# Nanobody mutations at a helical site on NPY3

The target is NPY3, a phototropic-responsive NPH3 family protein from Arabidopsis thaliana. Its sequence here, possibly a single domain, is: DWWVEDLAELSIDLFKRVVSTIRRKGGVLPEVIGEALEVYAAKRIPGFMIQNDDNDDEEDVMEQRSLLETLVSMLPSEKQSVSCGFLIKLLKSSVSFECGEEERKELSRRIGEKLEEANVGDLLIRAPEGGETVYDIDIVETLIDEFVTQTEKRDELDCSDDINDSSKANVAKLIDGYLAEISRIETNLSTTKFITIAEKVSTFPRQSHDGVYRAIDMFLKQHPGITKSEKKSSSKLMDCRKLSPEACAHAVQNERLPLRVVVQILFFEQVR

The starting binder is a 120-residue nanobody (VHH): AVQLQASGGGFVQPGGSLRLSCAASGFTFSNYDMGWFRQAPGKEREFVSAISGSGYSTYYADSVKGRFTISRDNSKNTVYLQMNSLRAEDTATYYCAAPWGYESDEYDYWGQGTQVTVSS

Folding the sequences together gives this model.
């Protein structure tokens, strides 16, 4: 809407007053309020569209933190009012500007409601300085936990199973891709962490386990120091019967896999 | 079946630009790394560029760094190669490829090539 661009010129205090007044009067959809917040954030928060080092001035960080916390407080509660991509950008900014835990918790809850809409790149959120990893893996666990918790509540309330299955399938695909990417990047990723994340979505529907296999293979390649027991544990995440013929052809030549797994794949290929 | 179809090649003068596209089908595109390779007549196929499934990680051969940019659009199942500041030695057939695994050195699926000719 035309007034959205004009509001982005206002100070945060005036912006908040105007938006609050518009909401009280009604007649404006929550999606329009969400758009106004997104346009404002894009214009007034340096680096909002790109997570980078432009924001490392300490004085700018404190001012941007306050602005960001105000914007989060203004988010409409309606699920459809804001996109998952916008929420993830807010979460990324909240890490960069060291926003309070309550704001991060609310963002995580909202992102969990819409996690199936995310891409792997959205989940690559830089860890706080001084951490052992480049990317914050714990925050992604929280997002997955929020999604799982909410889908379990919907299952208990006998909501539509078709919608939940589609969302679960998309999240499984997302997390398989995420595990592959983080395994390639993070030399310090423990076997326990890899398995813990994978197990959160292990029962979700998948057309095949090719994505799980690719994640396991990347993990094995990038972590050659893991024990034989750890290789066995990670390999159990996939069901060899659910591998495509293409994945089977790759896996039987894969020296990184435990011999028992290769034998199982060869057996299933023979009985096909 | 996995299908990769490269397009966008052509004739261009030195210093010019071309944008190659590779359309993919038959697999979950966003989970696959994609790569570009090229082969000039009488030479071995060589690596040009690669991009991770998410699009977050990119890789370039030293000979093309700074001139070529790889990108992807997962909503369109397409990977791109923007080639700027083209030189005569860039003349080759360009192939897109996908590894089965996450690694760029194990490419199992190959597209039909598209010819790029750089000549004055």
């Amino acid at each position: 809407d035309w007034w959205v661009e004009d509001l982005a010129e206002l100070s945060i205090d005036l912006f908040k007053r105007v938006v609050s007044t518009i909401r009280r009067k009604g007649g404006v959809l929550p999606e329009v309020i969400g758009e106004a917040l997104e346009v404002y954030a894009a214009k007034r928060i340096p680096g909002f569209m790109i997570q980078n080092d432009d924001n490392d001035d300490e004085e700018d960080v404190m001012e941007q933190r306050s602005l960001l916390e105000t914007l989060v407080s203004m988010l409409p509660s309606e699920k459809q009012s804001v996109s998952c991509g916008f929420l993830i950008k807010l979460l990324k900014s909240s890490v960069s500007f060291e926003c309070g835990e309550e704001e991060r918790k609310e963002l995580s809850r909202r992102i969990g409601e819409k996690l199936e809409e995310a891409n792997v790149g959205d989940l690559l959120i830089r860890a706080p300085e001084g951490g052992e990893t480049v990317y914050d893996i714990d925050i992604v666990e929280t997002l997955i936990d929020e999604f799982v918790t909410q889908t379990e509540k919907r299952d208990e309330l006998d909501c539509s199973d078709d919608i939940n299955d589609s969302s679960k399938a998309n999240v499984a695909k997302l997390i398989d891709g995420y595990l592959a990417e983080i395994s390639r990047i993070e030399t310090n990723l423990s076997t326990t962490k890899f398995i813990t994340i994978a197990e959160k979505v292990s029962t979700f529907p998948r057309q095949s386990h090719d994505g799980v296999y690719r994640a396991i293979d990347m993990f094995l390649k990038q972590h050659p120091g893991i024990t034989k027991s750890e290789k066995k544990s990670s390999s159990k995440l996939m069901d060899c019967r659910k591998l495509s013929p293409e994945a089977c052809a790759h896996a039987v030549q894969n020296e990184r896999l435990p011999l028992r797994v290769v034998v199982q794949i060869l057996f299933f290929e023979q009985v096909r | 079946a996995v299908q990769l179809q490269a397009s966008g090649g052509g004739f261009v003068q030195p210093g010019g630009s071309l944008r190659l596209s590779c359309a993919a089908s038959g697999f979950t595109f966003s989970n696959y790394d994609m790569g570009w390779f090229r082969q000039a007549p009488g030479k071995e196929r060589e690596f040009v560029s690669a991009i991770s499934g998410s699009g977050y990680s990119t890789y370039y051969a030293d000979s093309v760094k700074g001139r070529f940019t790889i990108s992807r659009d997962n909503s369109k199942n397409t990977v791109y190669l923007q080639m700027n500041s083209l030189r005569a030695e860039d003349t080759a057939t360009y192939y897109c490829a996908a590894p089965w695994g996450y690694e760029s050195d194990e490419y199992d699926y190959w597209g039909q090539g598209t010819q790029v000719t750089v000549s004055s």

The site is mostly helical. The target offers charged side chains (K173, E181, R184, D210, R214, D217, K221, E246) alongside nonpolar and aromatic ones (V120, I185, Y213, M218, A247, H250), and its loops add L124, Y135 and R256.

Every structure and binding outcome described here comes from computation, not experiment. Each design is built from, and compared with, the best one so far, called the reference. The first reference is the starting nanobody, which cannot be placed reliably on the target. Numbering is sequential along each chain, with no antibody scheme, and residues belong to the binder unless assigned to the target.

## Design 1: S30D

S30 in CDR1, with no known contacts, becomes a negatively charged aspartate. The predicted association with the target is just as poor as the reference's. The binder still has no reliable placement, so there are no contacts to interpret, and the mutation is dropped.

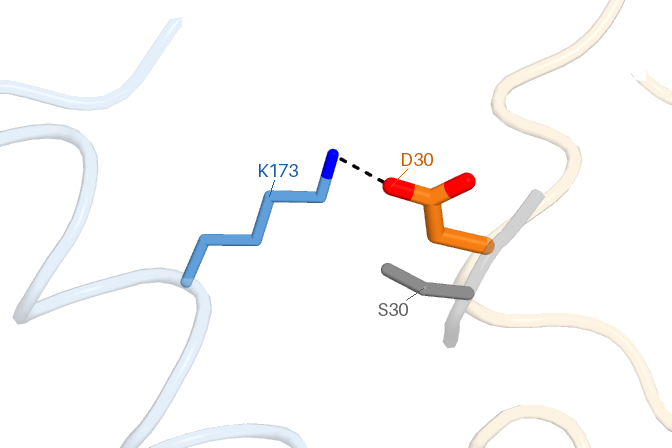
S30D near target K173, with the old side chain in gray, the new one in orange and the target in blue. Here and below, any dashes link polar atoms that lie close in one sampled model; the text follows the consensus of the predictions, so the two can differ.

## Design 2: S54H

S54 in CDR2, also without known partners, becomes a bulkier histidine. If tested, this design is expected to come out level with the weak reference. Its position on the target remains unresolved, and S54 stays.

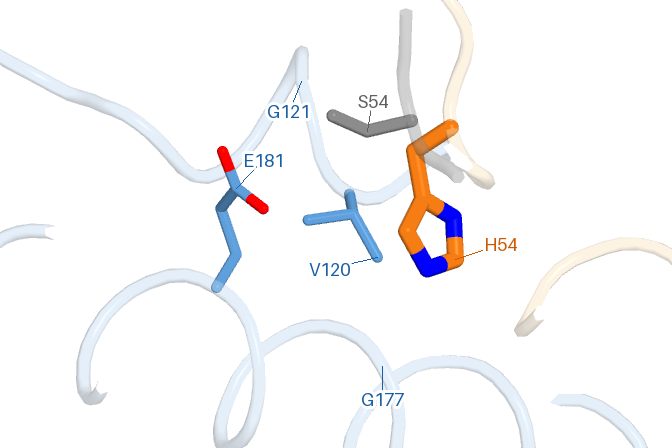
S54H with target V120, G121, G177 and E181.

## Design 3: T28E and W100F

T28 in CDR1 becomes glutamate, and W100 in CDR3 takes a smaller aromatic ring. Neither old residue has assignable contacts. In the prediction, the pair seems to help binding greatly.

A defined pose appears. E28 lies against target Q207 and hydrogen-bonds to target S208, despite the nearby like charge of target D210. F100 makes no consistent contact. The gain cannot be assigned to either mutation, and both enter the new reference.

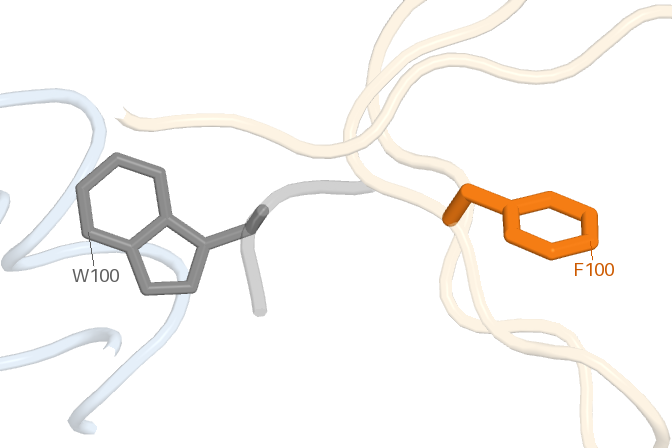
W100F, with the old binder laid onto the new pose and no target residue close enough to draw.

## Design 4: E28D, S30W, N31R and Y32N

All of these lie in CDR1. In the reference, E28 meets target Q207 and S208, S30 hydrogen-bonds to target K173, and N31 rests on target G211. Y32 lies against target D210 and R214, hydrogen-bonding to the former. Swap in this set and the nanobody ends up a much weaker predicted binder.

The defined pose disappears. Adding bulk at 30 and 31 while shortening 28 and 32 may spoil the loop's fit, though no single mutation can be blamed. None is kept.

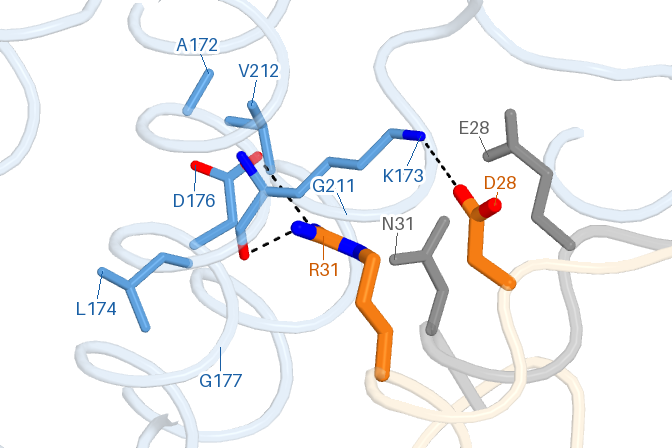
N31R and E28D with target residues including K173, D176 and G211.

## Design 5: E28T, P99Q, F100W, S104P and D105S

Positions 28 and 100 revert to their starting residues, alongside three further CDR3 mutations. Beforehand, E28 contacts target Q207 and S208, P99 grazes target R214, and F100, S104 and D105 have no regular partners. On this prediction, the set would make binding much stronger, and it becomes the reference.

W100 now nestles among target D210, Y213, R214, A247 and H250, with a backbone hydrogen bond to that arginine. CDR1 changes partners: N31 moves from target G211 to target R214, and Y32 switches its hydrogen bond from target D210 to target E246. Q99 only grazes target R214, while T28, P104 and S105 make no lasting contact.

This design differs from the start only by P99Q, S104P and D105S, so together they account for its advantage over the start. Proline restricts the backbone, and relocating one may reshape CDR3 so that residue 100 reaches the target.

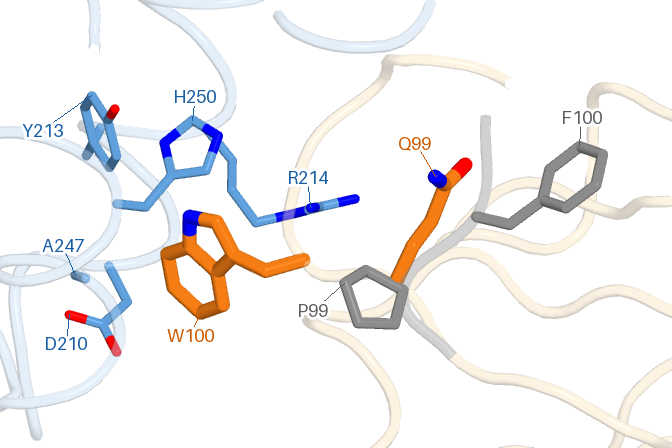
F100W and P99Q with target D210, Y213, R214, A247 and H250, the old binder laid onto the new pose.

## Design 6: S30D, W100F and Y102W

S30 brushes target K173, and W100 fills the pocket around target Y213 and H250. Y102 in CDR3 lies along target R214, D217, M218 and K221, hydrogen-bonding to the backbone of target R214. For the binder carrying these mutations, predicted association is disfavored relative to the reference.

D30 forms a salt bridge with target K173, and F100 keeps the pocket contacts. W102 meets target R184, M218 and K221 but loses the tyrosine's hydrogen bond. The bonds from Y32 to target E246 and from Y59 to target R184 also go. The larger ring at 102 is a plausible cause, though this design alone cannot show it. The reference stands.

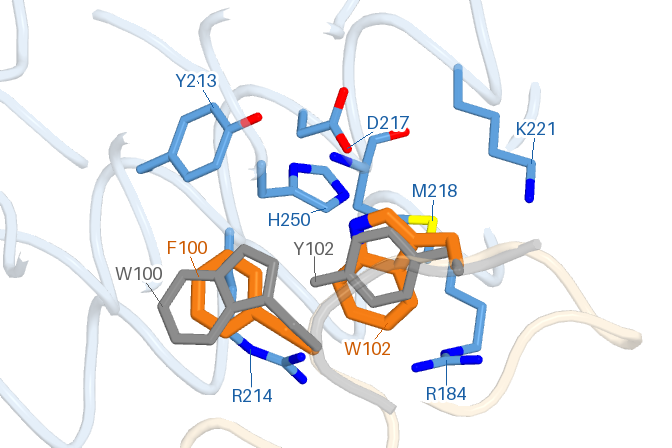
W100F and Y102W with target residues including R184, Y213, R214, M218 and K221.

## Design 7: S30Q and W100Y

S30, at the edge of target K173, becomes glutamine, and W100 in the pocket becomes tyrosine. If tested, the pair is expected to come out far behind the reference.

Q30 hydrogen-bonds to target K173. Y100 keeps most pocket contacts but leaves target D210, and S54 no longer rests against target V120 and E181. New hydrogen bonds from T28 and N31 do not compensate. The tyrosine hydroxyl may suit the pocket poorly, but Q30 could also contribute. Both are dropped.

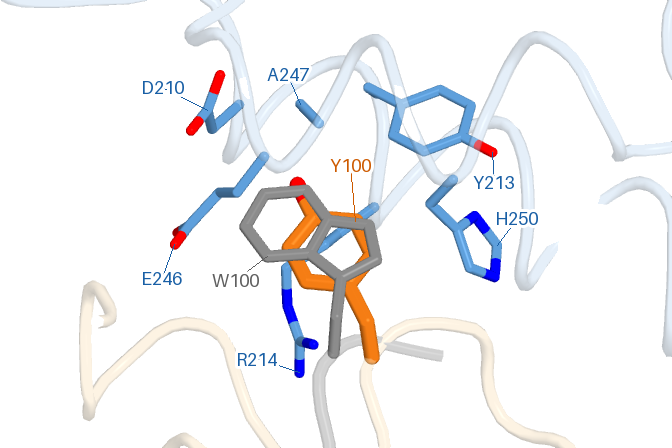
W100Y with target D210, Y213, R214, E246, A247 and H250.

## Design 8: Y32N

Y32 in CDR1 hydrogen-bonds to target E246. Replacing it with asparagine seems to hurt predicted binding badly.

N32 only skims target R214, and its neighbor N31 stops packing against that arginine. New contacts from Y56, S57 and W100 do not make up the loss. Asparagine lacks the reach and bulk of the ring, which may help support CDR1. Y32 stays.

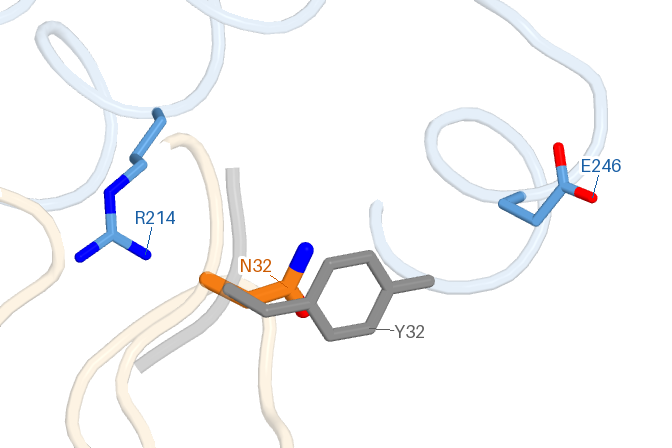
Y32N with target R214 and E246.

## Design 9: S30D and W100F

S30, lightly touching target K173, and W100, in the pocket, are mutated again, this time with Y102 retained. Swap in this pair and the nanobody ends up a stronger predicted binder, making it the new reference.

D30 forms the salt bridge with target K173, and F100 reaches the same target residues as tryptophan with a smaller ring. Design 6 differs only by Y102W, which identifies that mutation as its liability. The bond from Y32 to target E246 is lost here too, suggesting that the tyrosine's value extends beyond that bond.

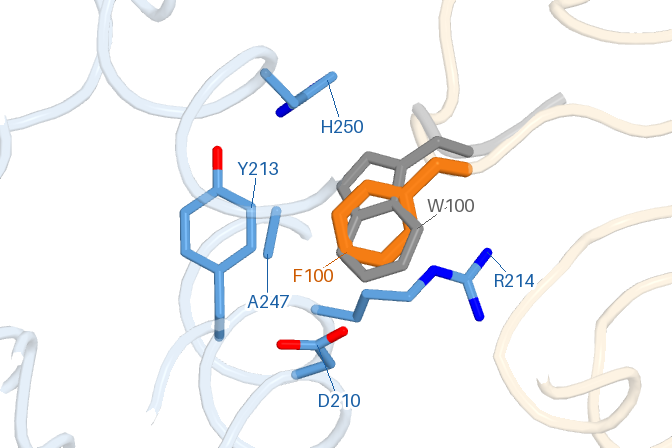
W100F with target D210, Y213, R214, A247 and H250.

## Design 10: A50D

A50 in CDR2 has no regular contact with the target. On this prediction, aspartate here would make binding weaker.

D50 finds no partner either, and Y59 loses its hydrogen bond to target R184. The added charge may disturb nearby binder side chains, an indirect effect that the contacts only hint at. A50 stays.

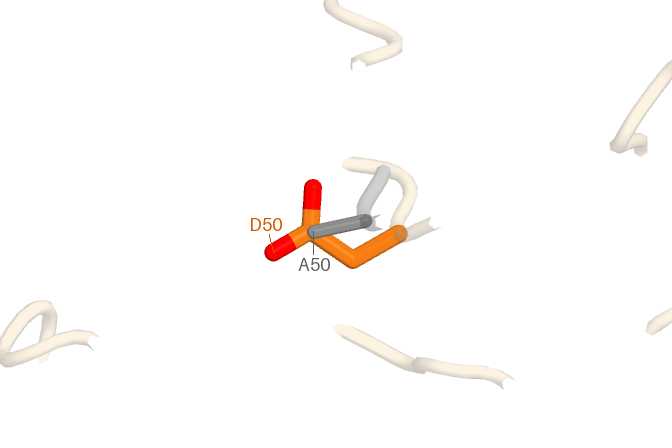
A50D, with no target residue close enough to draw.

## Design 11: G55K and S57L

In CDR2, G55 grazes target E181, while S57 hydrogen-bonds to it and lies against target R184. With lysine and leucine in their places, predicted association is strongly disfavored relative to the reference.

The binder can no longer be placed reliably. Leucine has no hydroxyl for hydrogen bonding, and replacing glycine may strain the turn, even though lysine could in principle pair with target E181. Either or both could be responsible, and neither is kept.

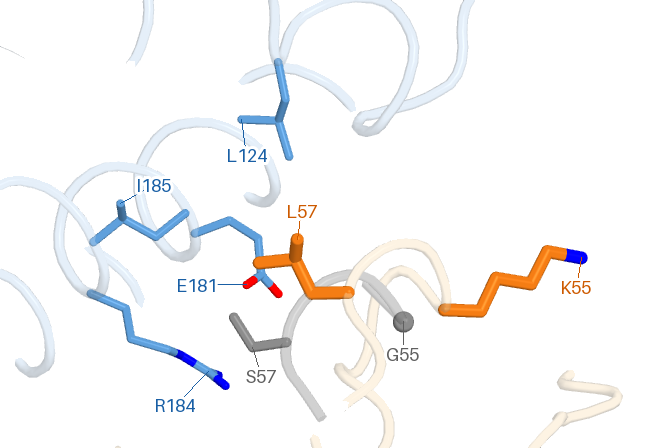
S57L and G55K with target L124, E181, R184 and I185.

## Design 12: D30S

D30, salt-bridged to target K173, reverts to serine. If tested, this design is expected to come out about level with the reference.

S30 only brushes target K173 and R214. The salt bridge apparently adds little, perhaps because water competes for both charges. This sequence is also design 5 with W100F alone, so phenylalanine appears to carry the gain in design 9. The reference keeps D30.

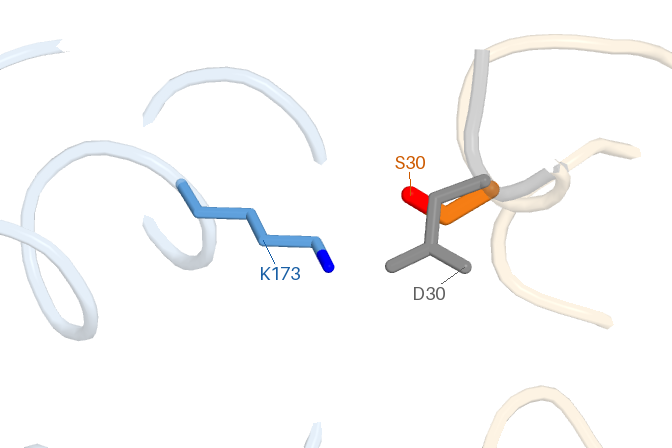
D30S with target K173.

## Design 13: T28D, A50S and D108Q

T28 in CDR1, A50 in CDR2 and D108 in CDR3 all lack consistent target contacts. Together, these mutations seem roughly neutral for predicted binding.

D28 just reaches target K173, S50 and Q108 stay out of contact, and N31 gains packing against target D210. In this combination, position 50 appears to tolerate a small neutral serine better than it does aspartate. The reference is unchanged.

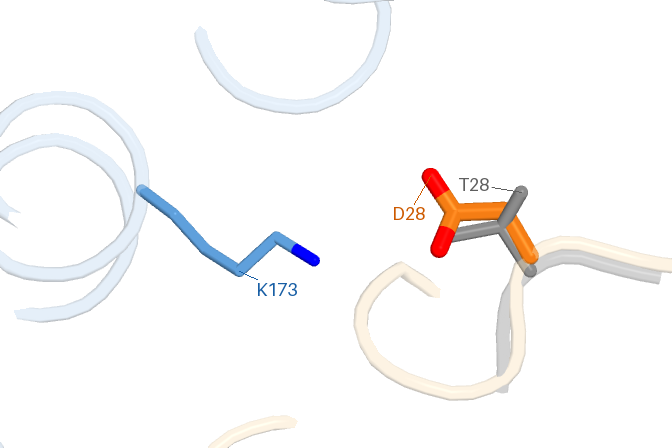
T28D with target K173.

## Design 14: F100I

F100 lies against target D210, Y213, R214, A247 and H250. Swap in isoleucine and the nanobody ends up a weaker predicted binder.

I100 keeps the backbone hydrogen bond but loses target D210 and Y213. Elsewhere, D33 loses its salt bridge with target R184, and Y56 leaves target I185. A short, branched side chain probably spans the pocket less well than a flat ring. F100 stays.

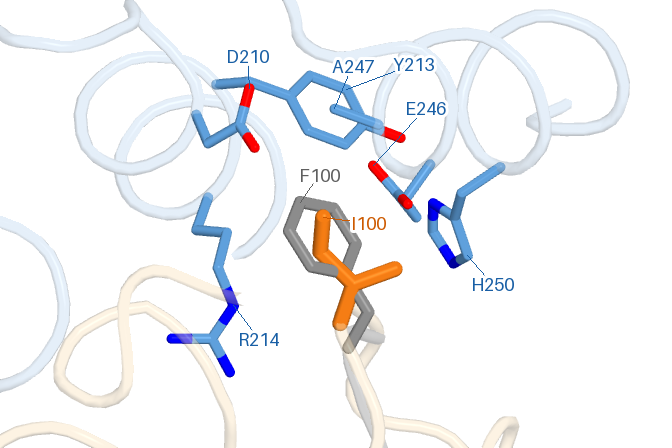
F100I with target D210, Y213, R214, E246, A247 and H250.

## Mutations carried forward: S30D, P99Q, W100F, S104P and D105S

Design 9 is the best overall, with a confidently modelled interface and far better predicted binding than the start.

Its sequence is: AVQLQASGGGFVQPGGSLRLSCAASGFTFDNYDMGWFRQAPGKEREFVSAISGSGYSTYYADSVKGRFTISRDNSKNTVYLQMNSLRAEDTATYYCAAQFGYEPSEYDYWGQGTQVTVSS

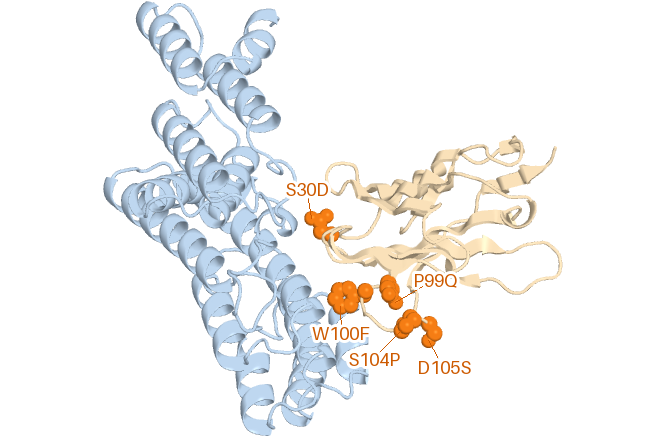
The final complex, with the target pale blue, the binder pale orange and side chains that differ from the start as orange spheres.

## What the predictions favor against NPY3

In CDR3, the predictions favor an aromatic ring at 100, against target Y213, R214, A247 and H250. Phenylalanine does best, ahead of tryptophan and isoleucine, while tyrosine fares badly in its one pairing, with S30Q. Position 102 prefers tyrosine, lying along the target helix and bonding to its backbone, and E103 pairs with target R256. Q99, P104 and S105 are favored as a group, probably for loop shape.

In CDR2, the small hydroxyl side chains of S52, S54 and S57 hydrogen-bond to target E181. Y56 covers target L124 and I185 and bonds to target Y135, while Y59 bonds to target R184. In CDR1, D33 bridges target R184 and R214, and N31 makes a backbone hydrogen bond with the latter. These roles rest mainly on the modelled pose. Position 32 prefers tyrosine, whereas 30 accepts serine or aspartate.

The predictions argue against asparagine at 32, aspartate at 50, tryptophan at 102, combined bulky replacements at 55 and 57, and broad remodelling of CDR1. An added hydrogen bond or salt bridge does not by itself imply better predicted binding.